# Recognition of a PadR family regulator by a nanobody

## The starting design

The starting design was a 113-residue nanobody (VHH) modelled against a PadR family transcriptional regulator from Bacillus manliponensis. The target sequence may represent only one domain of that protein.

Target: MRINQNQKQFQLEVVGYQYPYAEDKYDRNWLRVKVHVVEGEKKYETVDPFLLAEDISHMIEWFQVLPNPTYTELDFIEPNLCFAYVGEKGGLFEIDIQLTLEITPPWATNDTHVMKFFITEIEREEIVRSLHRQGEKFPERTE

Starting nanobody: DVQLQASGGGSVQAGGSLRLSCVASQNISSFRFLGWYRQVPGSQRERVALISEDGTTLAGSVEGRFTISRDNAKNSIYLQMNNLKPEDSAVYYCRALGWQGYWGQGTQVTVSS

Structure prediction before any mutation:
């Protein structure tokens, strides 16, 4: 998924399974996740295993129901990433993307770095479509 | 909001045992994952143990020494810690994860050599 607004960008892309040959249910579903962050002239990129394959489905569902989420925050097993719906402002959806641990940009001044975005209905739908494509490419392995 | 109350920390000599408890204010059977995390000051918080409907997972450093369990009737999660080492000294946090995650306030474990 990608959100690009002015000189501010957040990109999240699944690039593979962390343990492609693992037999354990959880190990076999850890994803290698690329996070790319741009703020002005500063760029930061990481690849870390902080999402499960099932988390892609939870992200899809959470974004699909905006602006009426059952829960205003979406959290994961690893605390690296959190999405928060703040509310509607000027007809746009106000979303906070909270970054911690390995995915925190080196210019961050706090333990939790927050990227604020105001997304349109069209941008929300594009996020959902991108997440669907990624979930189809790297599905939950349930055997 | 869900409230998590952790307890059972304390001071113990190396080789000793402790049992941590975490009581939830709501039914824990509705969460996807329940777990224990720990943090040493100045370090990142690390996952110690998880429990779900599909089983349990332990960090490699505590495997064979720690056991996570739950009691749905008591809305409680437990961490049995055996053969404790000085490097196990940390604040231990319980967590409940559905769509949104909730943290307990933590309980201090101190292991002296």
């Amino acid at each position: 998924m990608r959100i690009n607004q002015n000189q501010k960008q957040f990109q999240l892309e699944v690039v593979g399974y962390q343990y492609p040959y693992a037999e354990d249910k959880y190990d076999r579903n850890w994803l290698r996740v690329k996070v790319h962050v741009v703020e002005g002239e500063k760029k930061y990129e990481t690849v870390d295993p902080f999402l499960l394959a099932e988390d892609i489905s939870h992200m899809i569902e959470w974004f699909q129901v905006l602006p009426n989420p059952t829960y205003t925050e979406l959290d994961f097993i690893e605390p690296n990433l959190c999405f928060a719906y703040v509310g509607e402002k000027g007809g746009l959806f106000e979303i906070d993307i909270q970054l911690t641990l390995e995915i925190t940009p080196p210019w961050a001044t706090n333990d939790t770095h927050v990227m604020k975005f105001f997304i349109t209905e069209i941008e929300r739908e594009e996020i959902v479509r991108s997440l669907h494509r990624q979930g189809e490419k790297f599905p939950e392995r349930t055997e | 909001d869900v409230q998590l109350q952790a307890s059972g920390g304390g001071s113990v000599q190396a080789g000793g045992s402790l049992r941590l408890s975490c009581v939830a204010s709501q039914n824990i059977s509705s969460f996807r994952f329940l777990g224990w995390y720990r943090q040493v000051p100045g370090s990142q918080r690390e996952r110690v143990a998880l429990i779900s409907e599909d089983g349990t997972t332990l960090a490699g450093s505590v495997e064979g020494r720690f056991t996570i369990s739950r009691d749905n009737a008591k809305n409680s999660i437990y961490l049995q810690m055996n053969n404790l080492k000085p490097e196990d000294s940390a604040v231990y946090y319980c967590r409940a994860l559905g769509w949104q995650g909730y943290w307990g306030q933590g309980t201090q474990v101190t292991v002296s050599s």

All structures and outcomes described here are predictions from a structural model, plausible but never checked by experiment. Residues are numbered sequentially along each chain, without an antibody numbering scheme.

The nanobody sat against a largely acidic surface of loops and helices. Its CDR3 followed the target loop from Tyr71 to Ile77, with Arg95, Trp99 and Gly101 hydrogen-bonding to that loop and Leu97 and Gln100 resting against it. From CDR1, Arg32 formed salt bridges with the target's Glu54 and Asp55, while Phe33 lay against its Tyr26, Leu52 and Ile77. CDR2 met the target at Lys25, Tyr26 and Ile77. The framework also took part, with Tyr37 bonding to the backbone of target Ile77, Gln44 touching target Leu101, and Arg47 pairing with target Glu78.

A script chose the edits, and each mutant was built from the best design so far and compared with it.

## W99Y

Trp99 in the nanobody's CDR3 lay against the target's His58, Glu61, Tyr71 and Leu74, and shared a backbone hydrogen bond with Asp75. Replacing it with tyrosine was predicted to strengthen binding, and the edit was carried forward.

Tyr99 kept all of these contacts except the one with Glu61. The smaller ring may have fitted more comfortably between the target's helix and loop, although the contacts alone did not explain the gain.

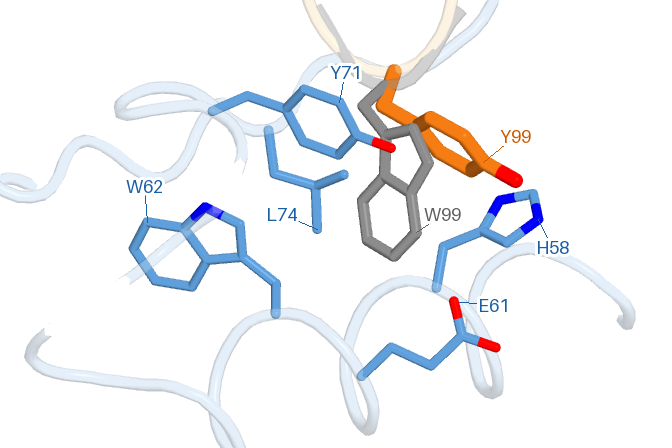
W99Y near target His58, Glu61, Trp62, Tyr71 and Leu74, with the old side chain in gray, the new one in orange and the target's residues in blue. Only one of the repeated predictions is pictured each time, with dashes for its possible hydrogen bonds; the description keeps to bonds found in a majority of the models.

## Y99S

The next edit put serine in place of the new Tyr99, whose ring met the target's His58, Tyr71 and Leu74. This mutant underperformed heavily in silico, and tyrosine stayed.

The model could no longer place the nanobody reliably. Serine can make the same backbone hydrogen bond as tyrosine, so the likely deficit was the nonpolar bulk that had covered these target residues.

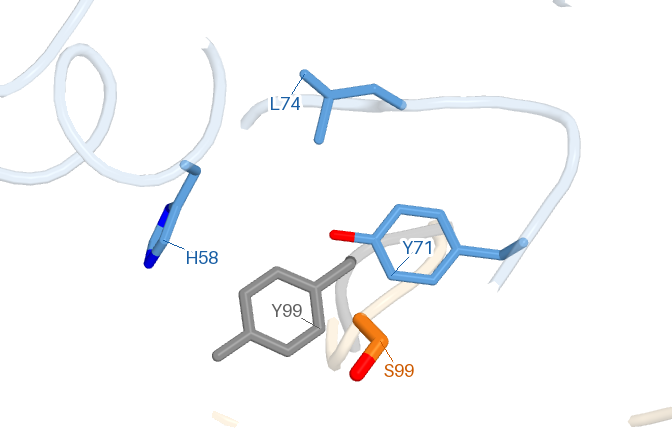
Y99S beside the target's His58, Tyr71 and Leu74.

## Q100Y

Gln100, the neighboring CDR3 residue, rested against target Glu73. Exchanging it for tyrosine was predicted to weaken binding severely, and the edit was dropped.

No dependable binding arrangement emerged. A rigid aromatic ring may have been hard to accommodate where a slender, flexible amide had lain along the acidic loop.

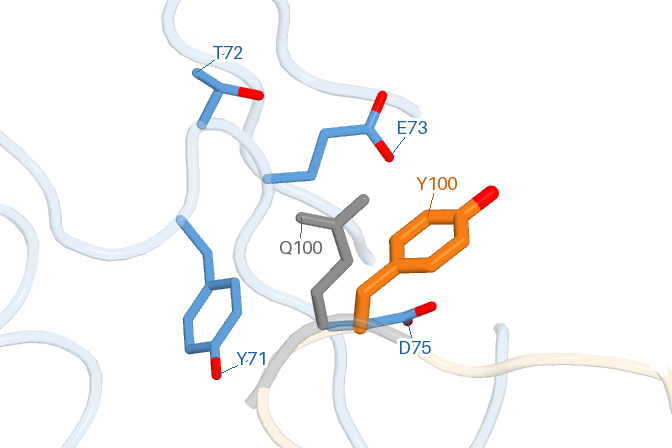
Q100Y with target Tyr71, Thr72, Glu73 and Asp75.

## S52R

In CDR2, Ser52 made a hydrogen bond to target Tyr26. With arginine in its place, the mutant performed about as well in silico as the best design so far, which therefore kept its serine.

Arg52 also hydrogen-bonded to Tyr26 and added side-chain contact with it, but brought a positive charge close to the target's Lys25. The extra contact and the repulsion may have cancelled out.

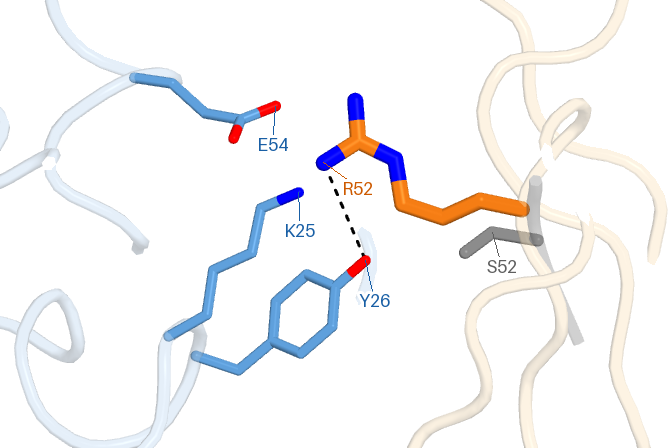
S52R alongside target Lys25, Tyr26 and Glu54.

## F33L

Phe33 of CDR1 lay against the target's Tyr26 and Ile77 in the best design so far. The leucine mutant underperformed by a wide margin in silico and was set aside.

Its position on the target was too uncertain for contacts to be assigned. Leucine preserves hydrophobicity but differs from phenylalanine in size and shape, and this result alone could not show which difference mattered.

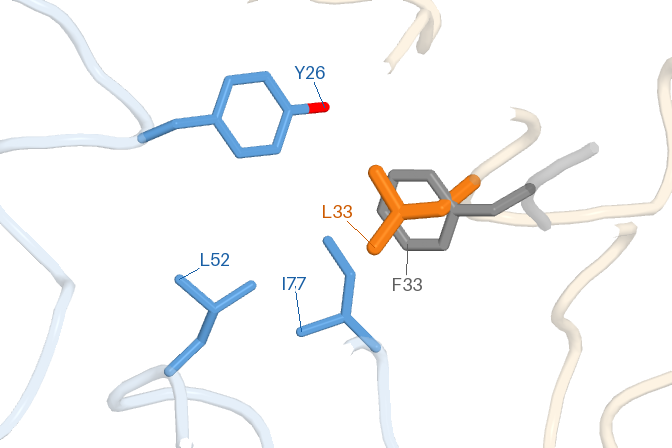
F33L among the target's Tyr26, Leu52 and Ile77.

## Y99L

Leucine was then tried at nanobody position 99, where tyrosine touched the target's His58, Tyr71 and Leu74. Predicted binding was essentially unchanged, and Tyr99 was retained.

Leu99 lost touch with Tyr71 but kept His58, Leu74 and the backbone bond to Asp75. Together with the tryptophan and serine results, this suggested that the site needed a reasonably large hydrophobic side chain, which did not have to be aromatic and gained nothing from being as big as tryptophan.

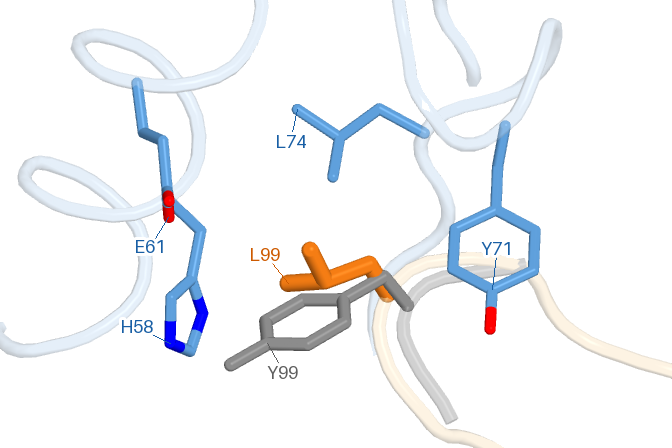
Y99L next to target His58, Glu61, Tyr71 and Leu74.

## L97G

Leu97 in CDR3 nestled against the target's Asp75, Phe76 and Ile77. Changing it to glycine was predicted to weaken binding greatly, so leucine remained.

The mutant had no well-defined placement. Glycine removes the whole side chain and frees the backbone, so the edit probably cost nonpolar contact at the center of the site and may also have loosened CDR3.

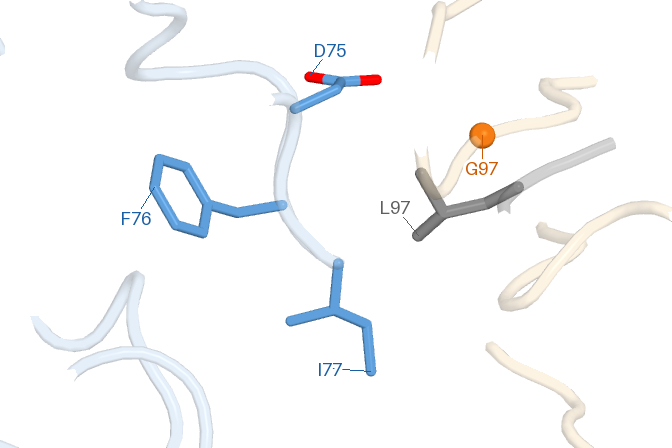
L97G against the target's Asp75, Phe76 and Ile77.

## F33V

Valine was substituted for nanobody Phe33, the ring spanning target Tyr26 and Ile77. In silico, the mutant was roughly level with the best design so far, and phenylalanine was kept.

Val33 still touched Ile77 but no longer reached Tyr26, so an aromatic ring was apparently dispensable. The contacts did not explain why valine was tolerated when leucine was not. Branching may have mattered, but size alone could not account for the pattern.

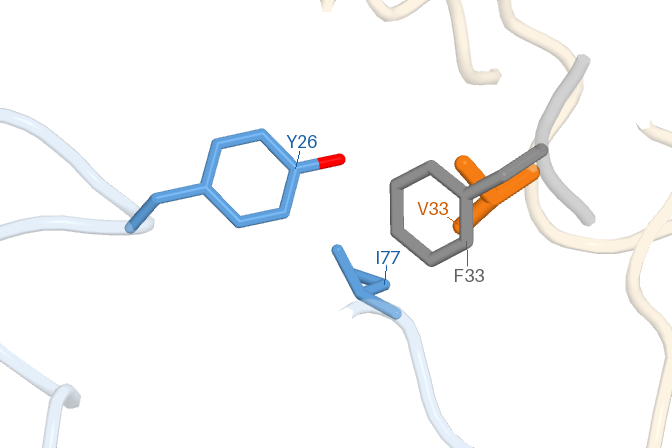
F33V with target Tyr26 and Ile77.

## R32S

Arg32 of CDR1 formed a salt bridge with target Glu54 and leaned on His58. A serine here underperformed sharply in silico and was not adopted.

The model gave no trustworthy arrangement for this complex. Serine has neither the charge nor the reach of arginine, and it probably left this acidic helix of the target without a partner.

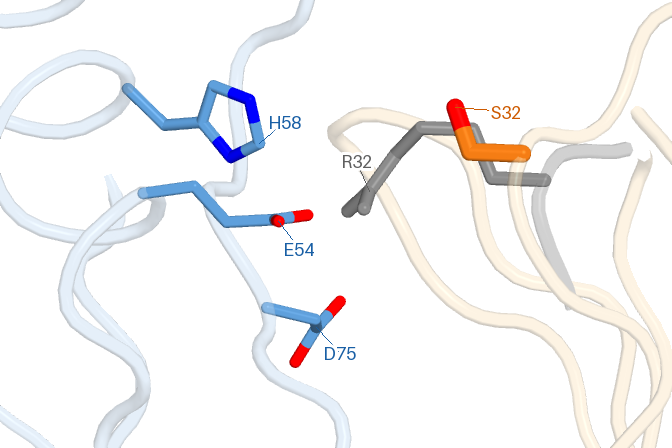
R32S near target Glu54, His58 and Asp75.

## D54E

The nanobody's Asp54, in CDR2, made a salt bridge with target Lys25. Lengthening it to glutamate left predicted binding much as it was, and aspartate stayed.

Glu54 of the mutant preserved the salt bridge and also lay along the lysine. A flexible lysine can presumably meet either acid, which would make the extra methylene unimportant.

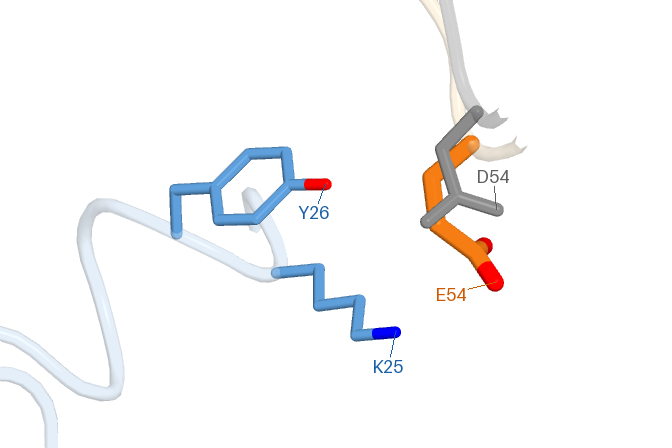
D54E beside the target's Lys25 and Tyr26.

## R95K

Arg95, at the base of CDR3, hydrogen-bonded to the backbone of target Phe76 and Ile77. The change to lysine was predicted to weaken binding drastically and was discarded.

Although the positive charge remained, the nanobody could not be positioned with confidence. Arginine's flat guanidinium group can donate hydrogen bonds to neighboring backbone carbonyls at once, a geometry that lysine's single amino group probably could not reproduce.

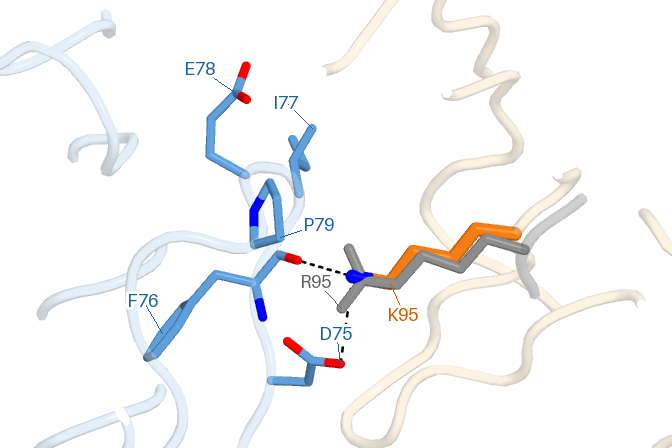
R95K with the target loop of Asp75, Phe76, Ile77, Glu78 and Pro79.

## R95H

Histidine was also tried in place of nanobody Arg95, with its bonds to the backbone of target Phe76 and Ile77. The mutant substantially underperformed the best design so far in silico, and arginine was again retained.

Its placement was likewise unresolved. Histidine can donate hydrogen bonds but is shorter and mostly uncharged. The two substitutions together suggested that the site depended on arginine's combination of reach and bonding geometry.

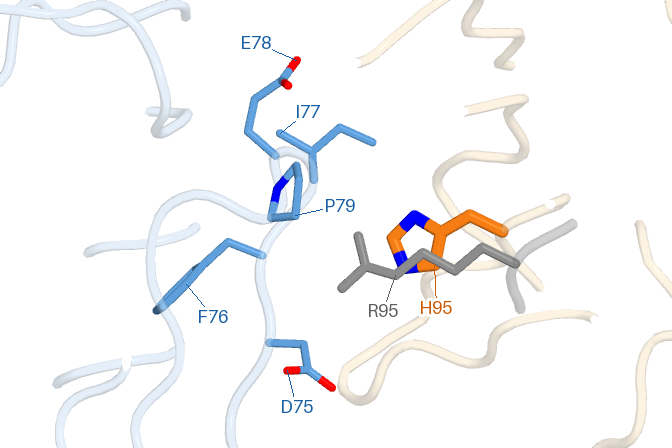
R95H shown with target Asp75, Phe76, Ile77, Glu78 and Pro79.

## T57H

Thr57 in CDR2 only grazed target Tyr26. The histidine mutant outperformed the best design so far in silico, and T57H was carried forward with W99Y.

His57 settled against Tyr26, and the nanobody's Leu50 came into contact with the same ring, while Ser52 lost its hydrogen bond to it. Fuller coverage of the tyrosine appeared to outweigh the lost polar interaction.

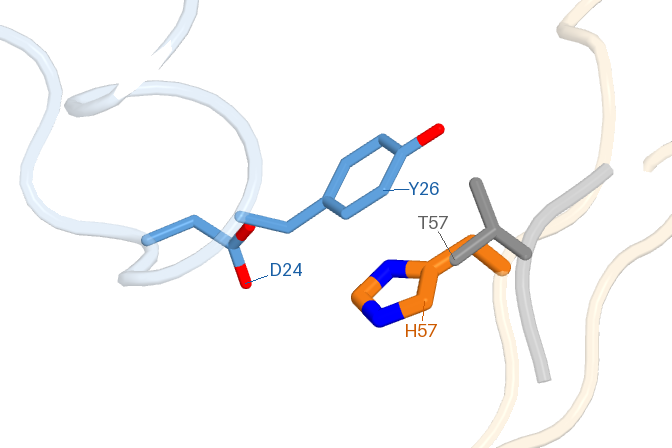
T57H near the target's Asp24 and Tyr26.

## Q100Y in the W99Y/T57H design

In the updated design, nanobody Gln100 touched target Tyr71 as well as Glu73. Tyrosine at this position was predicted to weaken binding markedly, and glutamine stayed.

Once more, no reliable complex was obtained. The same result in two backgrounds supported the inference that this spot accommodated the bulky ring poorly, even with a target aromatic residue nearby.

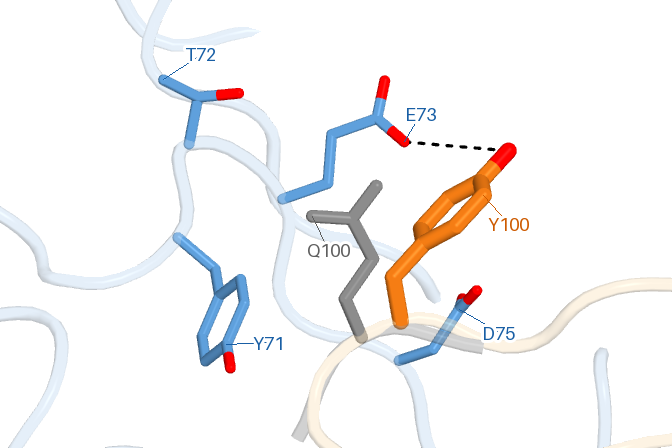
Q100Y in the design carrying His57, with target Tyr71, Thr72, Glu73 and Asp75.

## G101A

Gly101 of CDR3 made a hydrogen bond to target Asp75 through its backbone. Adding a methyl group to give alanine was predicted to strengthen binding, and the edit joined W99Y and T57H.

Ala101 kept the hydrogen bond and now also pressed against Asp75. Elsewhere, nanobody Tyr37 gained contact with target Pro79, and nanobody Asp54 with target Lys25. The methyl group may have filled a small gap and steadied the loop, allowing a closer overall fit.

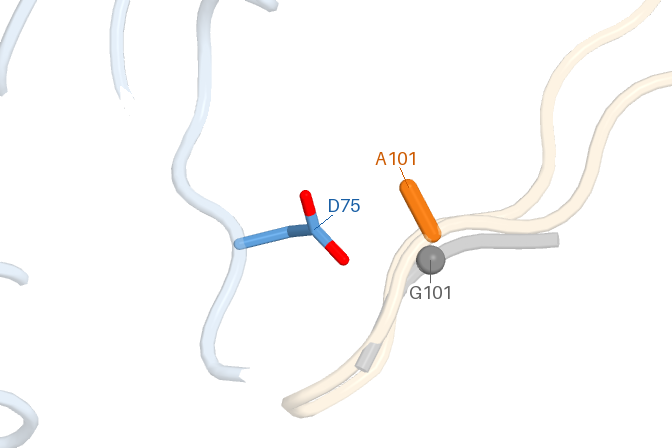
G101A next to the target's Asp75.

## G98L

Gly98 in CDR3 had no consistent contact with the target. The leucine mutant neither outperformed nor underperformed appreciably in silico, so glycine was kept.

Leu98 merely brushed target Tyr71. The position seemed to have room for a side chain but little target surface within reach.

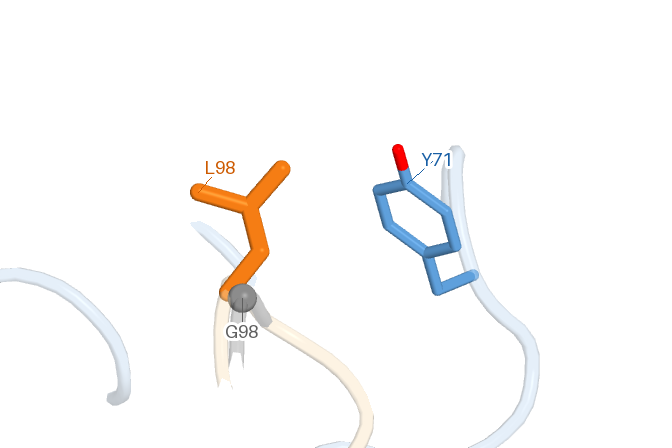
G98L with the target's Tyr71.

## The resulting design

The best design overall carried T57H, W99Y and G101A. It far outperformed the starting nanobody in silico, although its modelled interface was only moderately confident.

Final nanobody: DVQLQASGGGSVQAGGSLRLSCVASQNISSFRFLGWYRQVPGSQRERVALISEDGTHLAGSVEGRFTISRDNAKNSIYLQMNNLKPEDSAVYYCRALGYQAYWGQGTQVTVSS

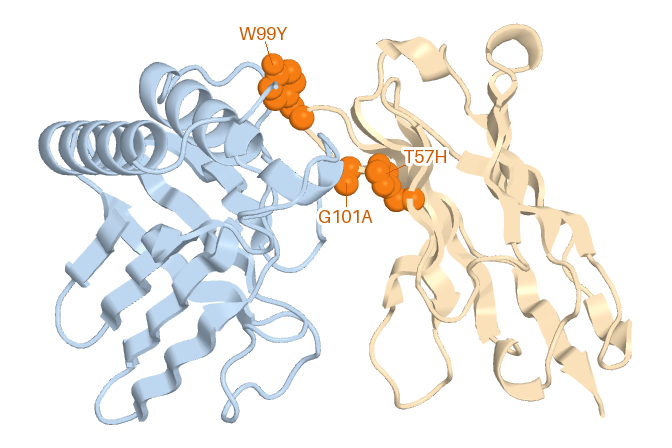
The whole final complex, with the target in pale blue, the nanobody in pale orange and the side chains that differ from the start as orange spheres.

## What this target asks of a binder

The predictions favored a binder that held the target's Tyr71 to Ile77 loop through both hydrogen bonds and nonpolar contact. In the nanobody, that meant arginine at 95 for the backbone of target Phe76 and Ile77, leucine at 97, and tyrosine or leucine at 99 to cover target His58 and Leu74. Glutamine was preferred to tyrosine at 100, and alanine to glycine at 101.

Around that core, the model favored arginine at nanobody position 32 facing the target's Glu54 and Asp55, phenylalanine or valine at 33 against target Ile77, and histidine at 57 against target Tyr26. Either acid at 54 suited target Lys25. The framework contacts with the target's Glu78, Pro79 and Leu101 were not probed by direct edits.

The changes to avoid, according to these predictions, were cutting nanobody positions 32, 97 or 99 down to very small residues, placing tyrosine at 100, and replacing Arg95 with lysine or histidine. Leucine at 33 also fared badly despite its conservative appearance, while larger side chains at 52 and 98 brought no predicted benefit.